What a binder needs at a polar, aromatic-studded edge of a DNA methyltransferase

How does a small helical protein grip a surface that mixes exposed aromatic rings with charged side chains of both signs? That is the problem posed by this site on a DNA (cytosine-5-)-methyltransferase from Eubacteriales. The rings offer broad apolar faces, but acidic and basic groups sit among them, so a binder must supply greasy contact in some places and matched charge or hydrogen bonding in others. Every structure and every effect on binding described here is computed, plausible perhaps, but not measured.

The target chain is: MLVAENVRGFDKLEKNAELFKVFLKNFYNAWGLEARETIKPISVKYVKEKGGNPYLRFDYEMYGKKEWLHVTGSGTWY

The binder, a minibinder of 85 residues, starts as: GKPLSKREKRILKRALKKSPEARKVLRELFKDYAKAKTTKEKGLAAMEILKELNKAFPHSPEVNKIINKGGGSPEFMNFVASVLQ

Here is the predicted structure of the unmutated complex.
């Protein structure tokens, strides 16, 4: 079970903390038990690029491979 | 992952039919998925497939939600593979 509050950068999310909690639950549940055991969160941060919609950047490792994704408004990601 | 409804399956199938370049890349990734023999290899292959699916629909929230719901499950992988044939 992943704890959102322990992810590096969580304490800087302020109002976006609840979005990250919803995302992390959804993301964890998208995978089977063996895959879930390999998920290692690295960091989360708020990103607002000029001319772009804001998102949370979530960096993680799964099966030993480093990846990242965009967390968007309803706890979905791409 | 969770089972998709018939409506969710239709939405994703329709979206993939409109994305011929995504279908081409995904067909190649599914060759790796089919050849994978270990849980780790299957998992890594599923990660690449999900990455490509999300890359194909970065501004389609309804499609992203369906992909997120299906996740890395074998059921979802088999459904997507069937759409690509």
């Amino acid at each position: 079970m992943l704890v959102a509050e322990n992810v590096r950068g969580f304490d800087k999310l302020e109002k976006n903390a609840e979005l990250f909690k919803v995302f992390l639950k959804n993301f964890y549940n998208a995978w089977g038990l063996e895959a879930r055991e390999t998920i290692k969160p690295i960091s989360v941060k708020y990103v607002k690029e000029k001319g772009g919609n804001p998102y949370l950047r979530f960096d993680y490792e799964m099966y030993g491979k480093k990846e990242w994704l965009h967390v968007t408004g309803s706890g979905t990601w791409y | 992952g969770k089972p998709l409804s018939k409506r969710e399956k239709r939405i994703l199938k329709r979206a993939l039919k409109k994305s011929p370049e995504a279908r081409k890349v995904l067909r190649e990734l599914f060759k790796d998925y089919a050849k994978a023999k270990t849980t780790k290899e299957k998992g890594l292959a599923a990660m690449e497939i999900l990455k490509e699916l999300n890359k194909a629909f970065p501004h389609s929230p309804e499609v992203n939600k369906i992909i997120n719901k299906g996740g890395g499950s074998p059921e979802f992988m088999n459904f997507v593979a069937s759409v690509l044939q």

How does the starting binder meet the target? In the model, its third helix does most of the work. Binder A46, M47 and L50 lie against target W31, with M47 also reaching M62. Binder K40 and L44 cover target Y63. Binder E48 pairs with target K65, and binder K51 with target E67. Further along, binder N54 and P58 rest on target Y78, while N68 on the fourth helix bonds to the backbone of target W77. At the two ends of the chain, the backbones of G1 and G72 hydrogen-bond to the target's helix near A30.

What does P61→E do at the fourth helix? The design ranks about level with the parent sequence, which stays unchanged. P61 has no steady contact with the target; E61 gains hydrogen bonds to the backbone of target S74 and to T76. Polar contacts at this edge may add little because water already satisfies such groups.

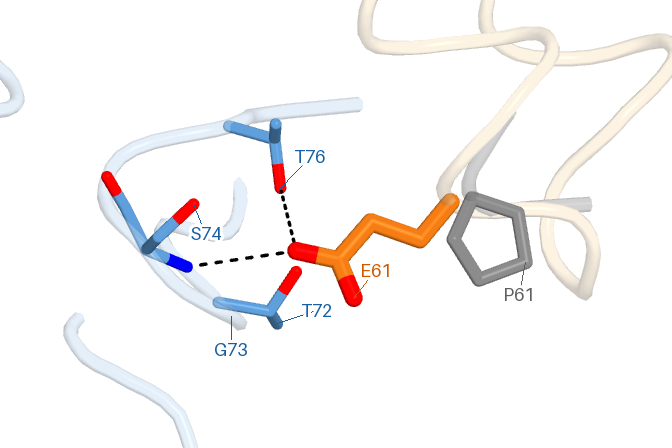
Close-up of P61→E, with the old side chain in gray, the new one in orange, and target residues T72, G73, S74 and T76 in blue. These views use one predicted model apiece and draw its polar contacts as dashes; the discussion ignores those that don't recur across predictions.

What if M47→T and E48→K on the third helix are combined with K65→M on the fourth? This design is predicted to bind far more weakly, and the parent sequence stands. M47 had covered target W31 and M62, E48 had paired with target K65, and binder K65 had rested on target T76. No trustworthy placement emerges for the new side chains. One likely factor is that K48 would set a positive charge near the target's own lysine, but the three changes cannot be separated.

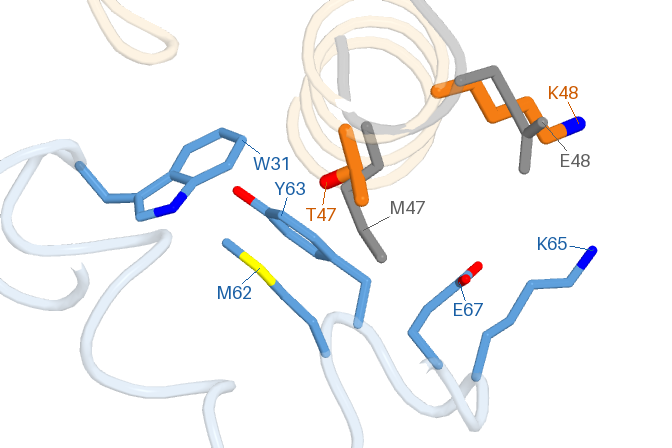
Close-up of M47→T and E48→K, with target residues W31, M62, Y63, K65 and E67.

Can a long, charged side chain replace a short polar one in N54→R, near the end of the third helix? The model forecasts a loss, so N54 is kept. The asparagine touches target Y78; R54 reaches both W77 and Y78, and N68 even gains side-chain hydrogen bonds to T76 and W77. More contacts therefore do not mean a better rank here. The bulk of arginine may disturb a snug spot, though the contacts alone do not show it.

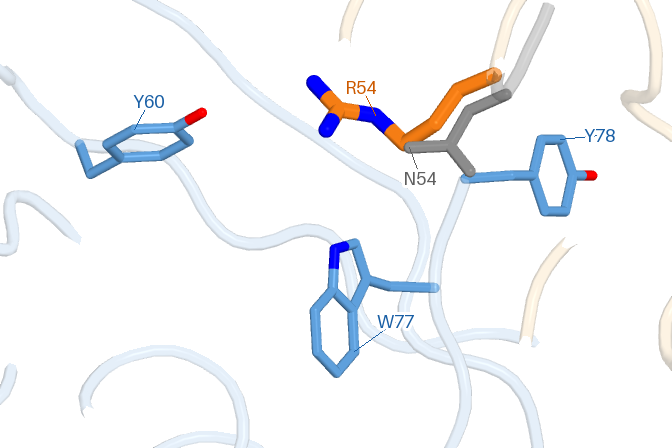
Close-up of N54→R, with target residues Y60, W77 and Y78.

How does the loop near the binder's end respond to G72→M? It ranks worse, and the glycine remains. The backbone bond from position 72 to target A30 survives, and M72 adds contact with W31 and G32. Yet G1 loses its backbone bond to A30, and A46 loses its contact with W31. The larger side chain probably crowds its neighbors.

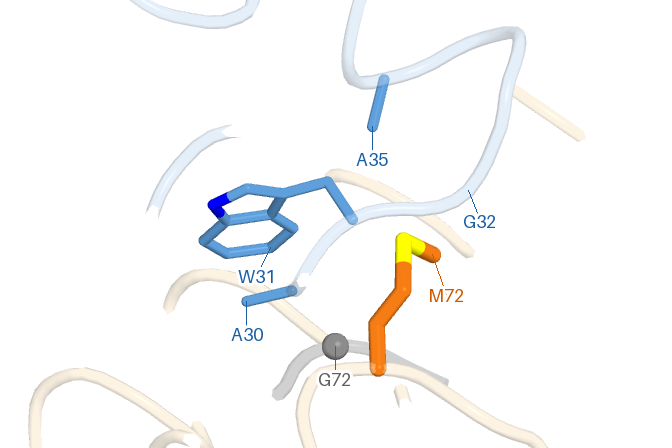
Close-up of G72→M, with target residues A30, W31, G32 and A35.

And if the same glycine takes an aromatic ring, G72→F? That brings a large predicted loss, and the parent sequence is again retained. F72 keeps the backbone bond to target A30 and lies against W31, but the same two contacts vanish, from G1 and A46. Bulk at this position again seems to cost more than its new apolar contact returns.

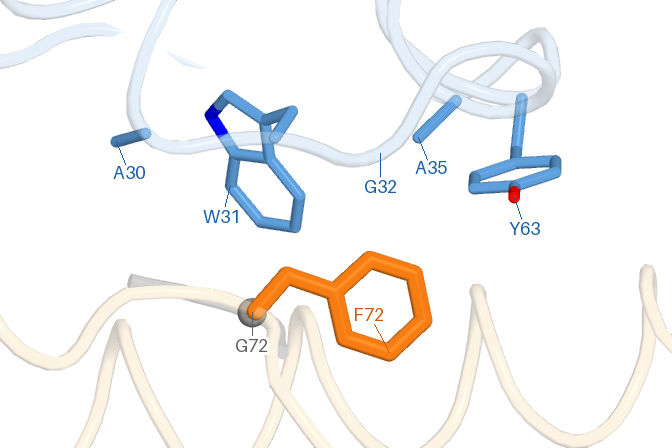
Close-up of G72→F, with target residues A30, W31, G32, A35 and Y63.

Does it matter which positive side chain faces target Y63, as in K40→R on the third helix? Hardly: the swap is predicted to be tolerated without improving anything, so K40 stays. Lysine lies along the tyrosine; R40 does the same and adds a hydrogen bond to its backbone. Charge and general reach are preserved, which plausibly explains the similar rank.

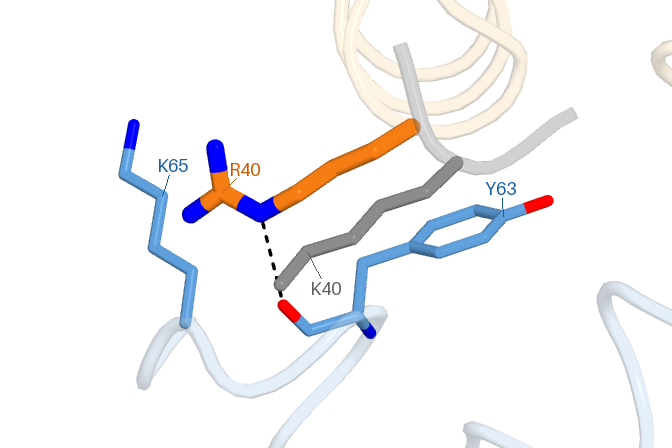
Close-up of K40→R, with target residues Y63 and K65.

Would an aromatic side chain suit the place beside target Y78, in N54→F? The model finds it severely damaging, and the asparagine is kept. N54 had a modest contact with Y78, whereas F54 has no reliable modelled position from which to read contacts. A large, apolar ring may simply fit poorly where a small polar group sat.

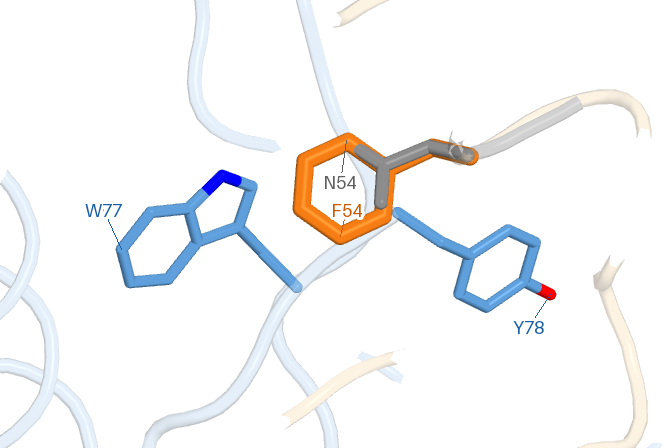
Close-up of N54→F, the variant laid onto the earlier design's pose, with target residues W77 and Y78.

What follows from joining L44→Q and N54→M on the third helix with G71→T in the loop? The combination is less likely to bind, by the model, and is not carried forward. Q44 still covers target Y63 and adds a bond to its backbone; M54 spans W77 and Y78; T71 now presses on A30 and W31. Against that, G1 loses its bond to N29, G72 its bond to A30, and A46 its contact with W31. The added bulk in the loop may have shifted these neighbors, but no single substitution can be blamed.

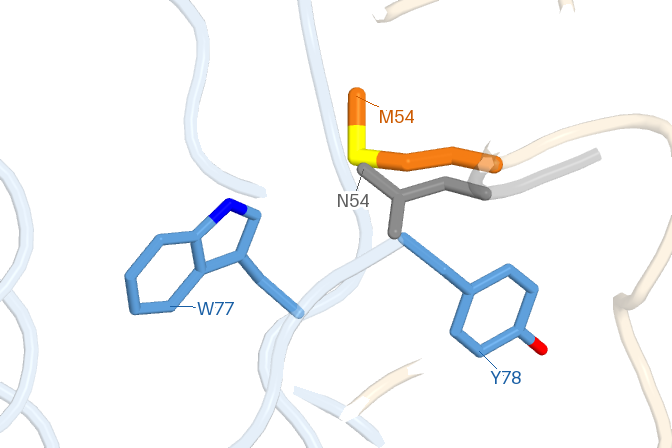
Close-up of N54→M, with target residues W77 and Y78.

Can the turn into the fourth helix be recharged with P58→R, P61→E and E62→K together? This design is predicted to bind more tightly, and it becomes the new parent sequence. R58 keeps the proline's contact with target Y78, E61 bonds to the side chain of S74, and K62, like the glutamate before it, has no steady contact. Since P61→E alone changed little, the gain may need R58, K62 or the combination; the contacts do not settle which.

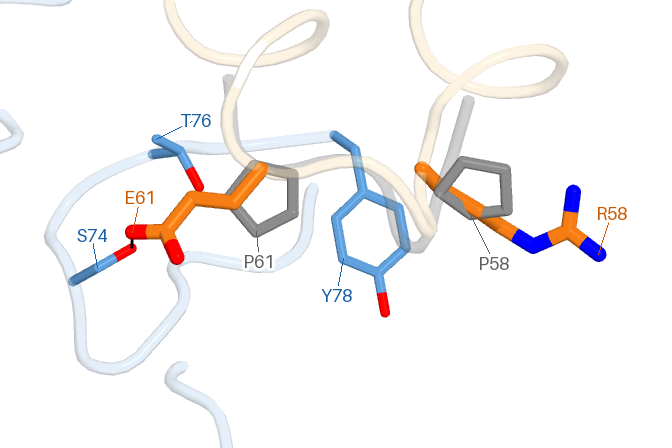
Close-up of P58→R and P61→E, with target residues S74, T76 and Y78.

Is target Y63 better served by greasier cover, with K40→L and L44→M, while G70→E changes the end of the fourth helix? The predicted effect is a steep loss, leaving the parent sequence as it was. L40 and M44 both still touch Y63, and E70, like G70, only grazes A30. What disappears is the backbone bonding of G1 and G72 to A30, along with A46's contact with W31. Losing lysine's charge may also hurt, but the cause cannot be assigned to one change.

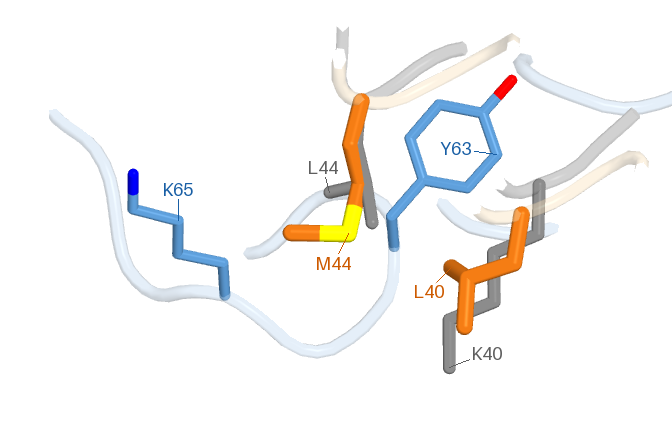
Close-up of K40→L and L44→M, with target residues Y63 and K65.

Does one carbon fewer matter in E61→D? It ranks about the same, so E61 remains. The glutamate bonds to target S74; D61 bonds to S74 and T76. Both acids keep the same charge and a polar partner, which fits the flat result.

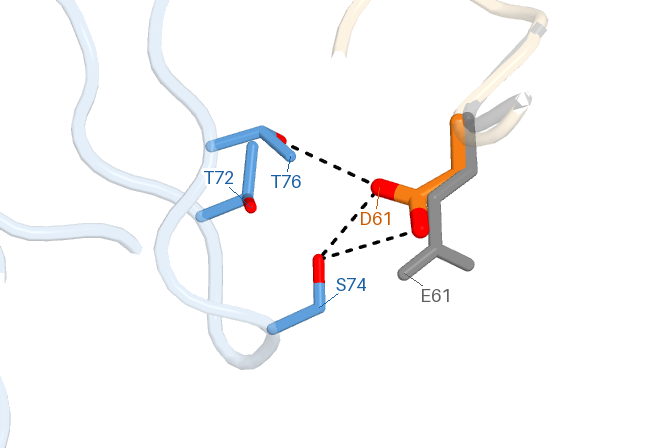
Close-up of E61→D, with target residues T72, S74 and T76.

What can E52→Y achieve on the third helix, on a face that does not touch the target? A predicted gain, and the substitution is carried forward. Neither E52 nor Y52 has a steady target contact, and K51 even loses some packing against target E67 while keeping its salt bridge. The contacts do not explain the improvement; an effect within the binder itself is possible but unproven.

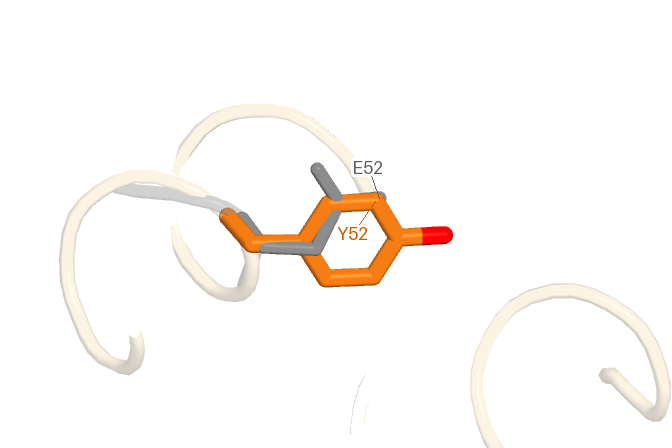
Close-up of E52→Y, where no target residue lies close enough to be drawn.

Does a slightly larger apolar side chain help against target W31, in A46→V? Yes, by the model: it ranks better, and V46 joins the parent sequence. Alanine and valine both touch the tryptophan. Valine offers more apolar surface to the ring, a likely source of the benefit.

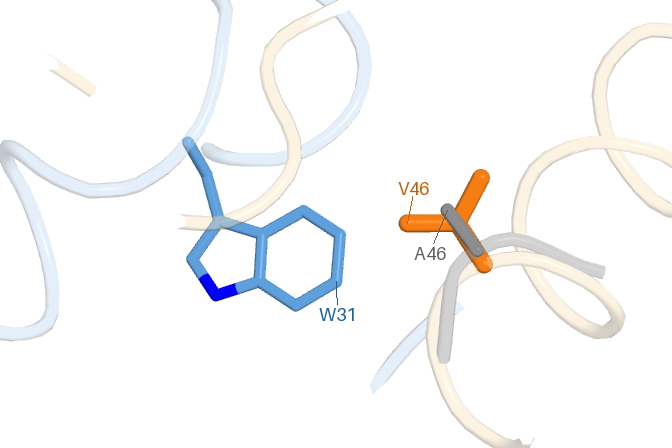
Close-up of A46→V, with target residue W31.

Must position 40 carry a charge at all, or will K40→Q do? The exchange is predicted to be neutral, and the lysine is retained. Q40 still lies against target Y63 and gains a hydrogen bond to its backbone. A long polar side chain appears sufficient here, with or without charge.

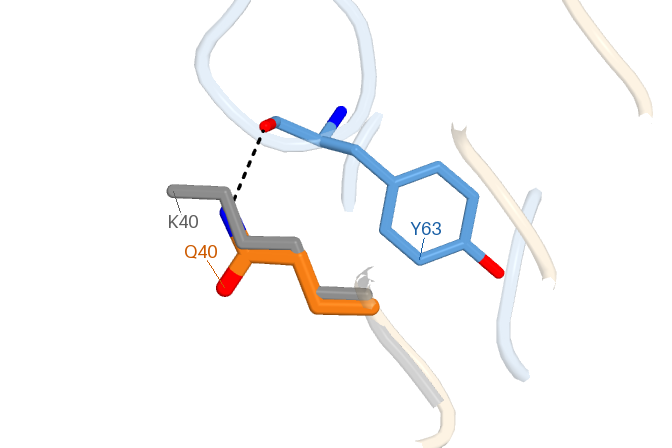
Close-up of K40→Q, with target residue Y63.

How exacting is the fourth helix at N68→D, a change of nearly equal size? Very: a large predicted loss follows, and N68 is kept. D68 still touches target W77 and bonds to its backbone, but nearby N64 loses its own bond to that backbone. The new negative charge is a plausible culprit, since shape hardly changes.

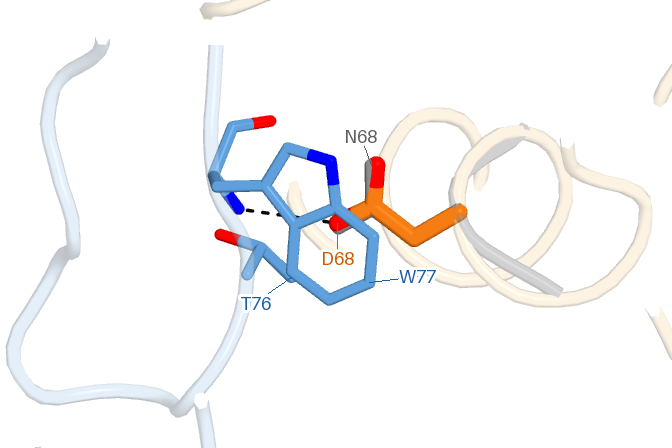
Close-up of N68→D, with target residues T76 and W77.

Finally, does the third helix need its threonine near target E34, or will T39→A serve? The two rank about equally, and T39 stays. Threonine rests on E34; A39 only skims E34 and Y63. That contact probably contributes little.

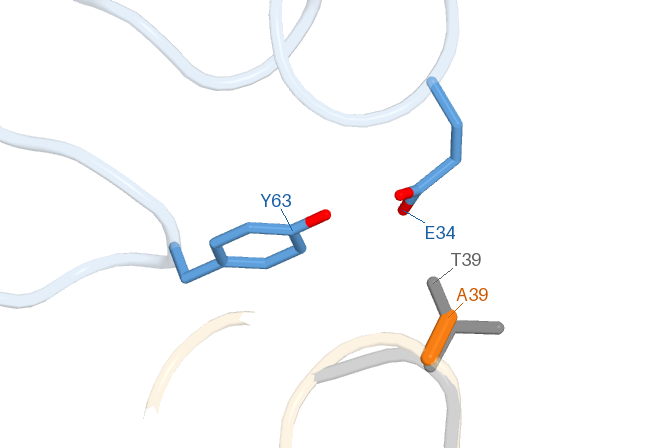
Close-up of T39→A, with target residues E34 and Y63.

Which design stands at the end? The best one carries P58→R, P61→E, E62→K, E52→Y and A46→V, and is predicted to bind far more tightly than the starting binder.

The final sequence is: GKPLSKREKRILKRALKKSPEARKVLRELFKDYAKAKTTKEKGLAVMEILKYLNKAFRHSEKVNKIINKGGGSPEFMNFVASVLQ

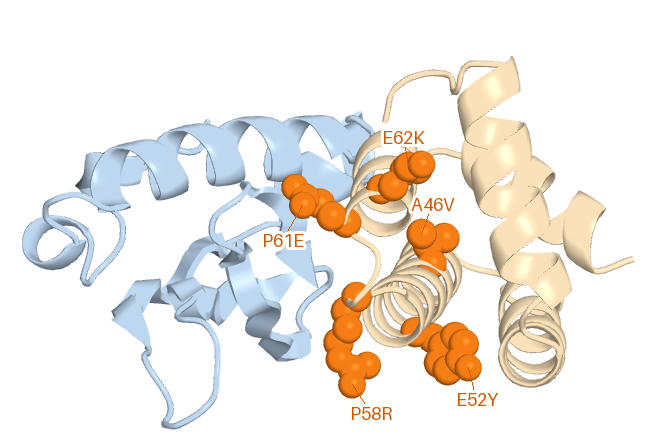
The whole final complex, target in pale blue and binder in pale orange, with the side chains that differ from the start shown as orange spheres.

What, then, does this target want from a binder? The predictions favor a third helix that sets apolar side chains against target W31, with valine better than alanine at position 46. Facing Y63, position 40 accepts lysine, arginine or glutamine; leucine there was seen only in a losing combination, so its own effect is unknown. Keeping E48 opposite target K65 and K51 opposite E67 makes sense on charge, though neither pairing was tested by itself. Beside Y78, N54 is best left alone: arginine and phenylalanine each rank worse, and methionine appears only in a losing group. N68 should stay neutral at W77, and G72 should stay small, so that the chain ends can keep their backbone bonds near A30. An acid at position 61 is tolerated, while T39 matters little. Above all, the predictions advise against judging a substitution by the contacts it adds: several that gained contacts still ranked worse, and one that gained none ranked better.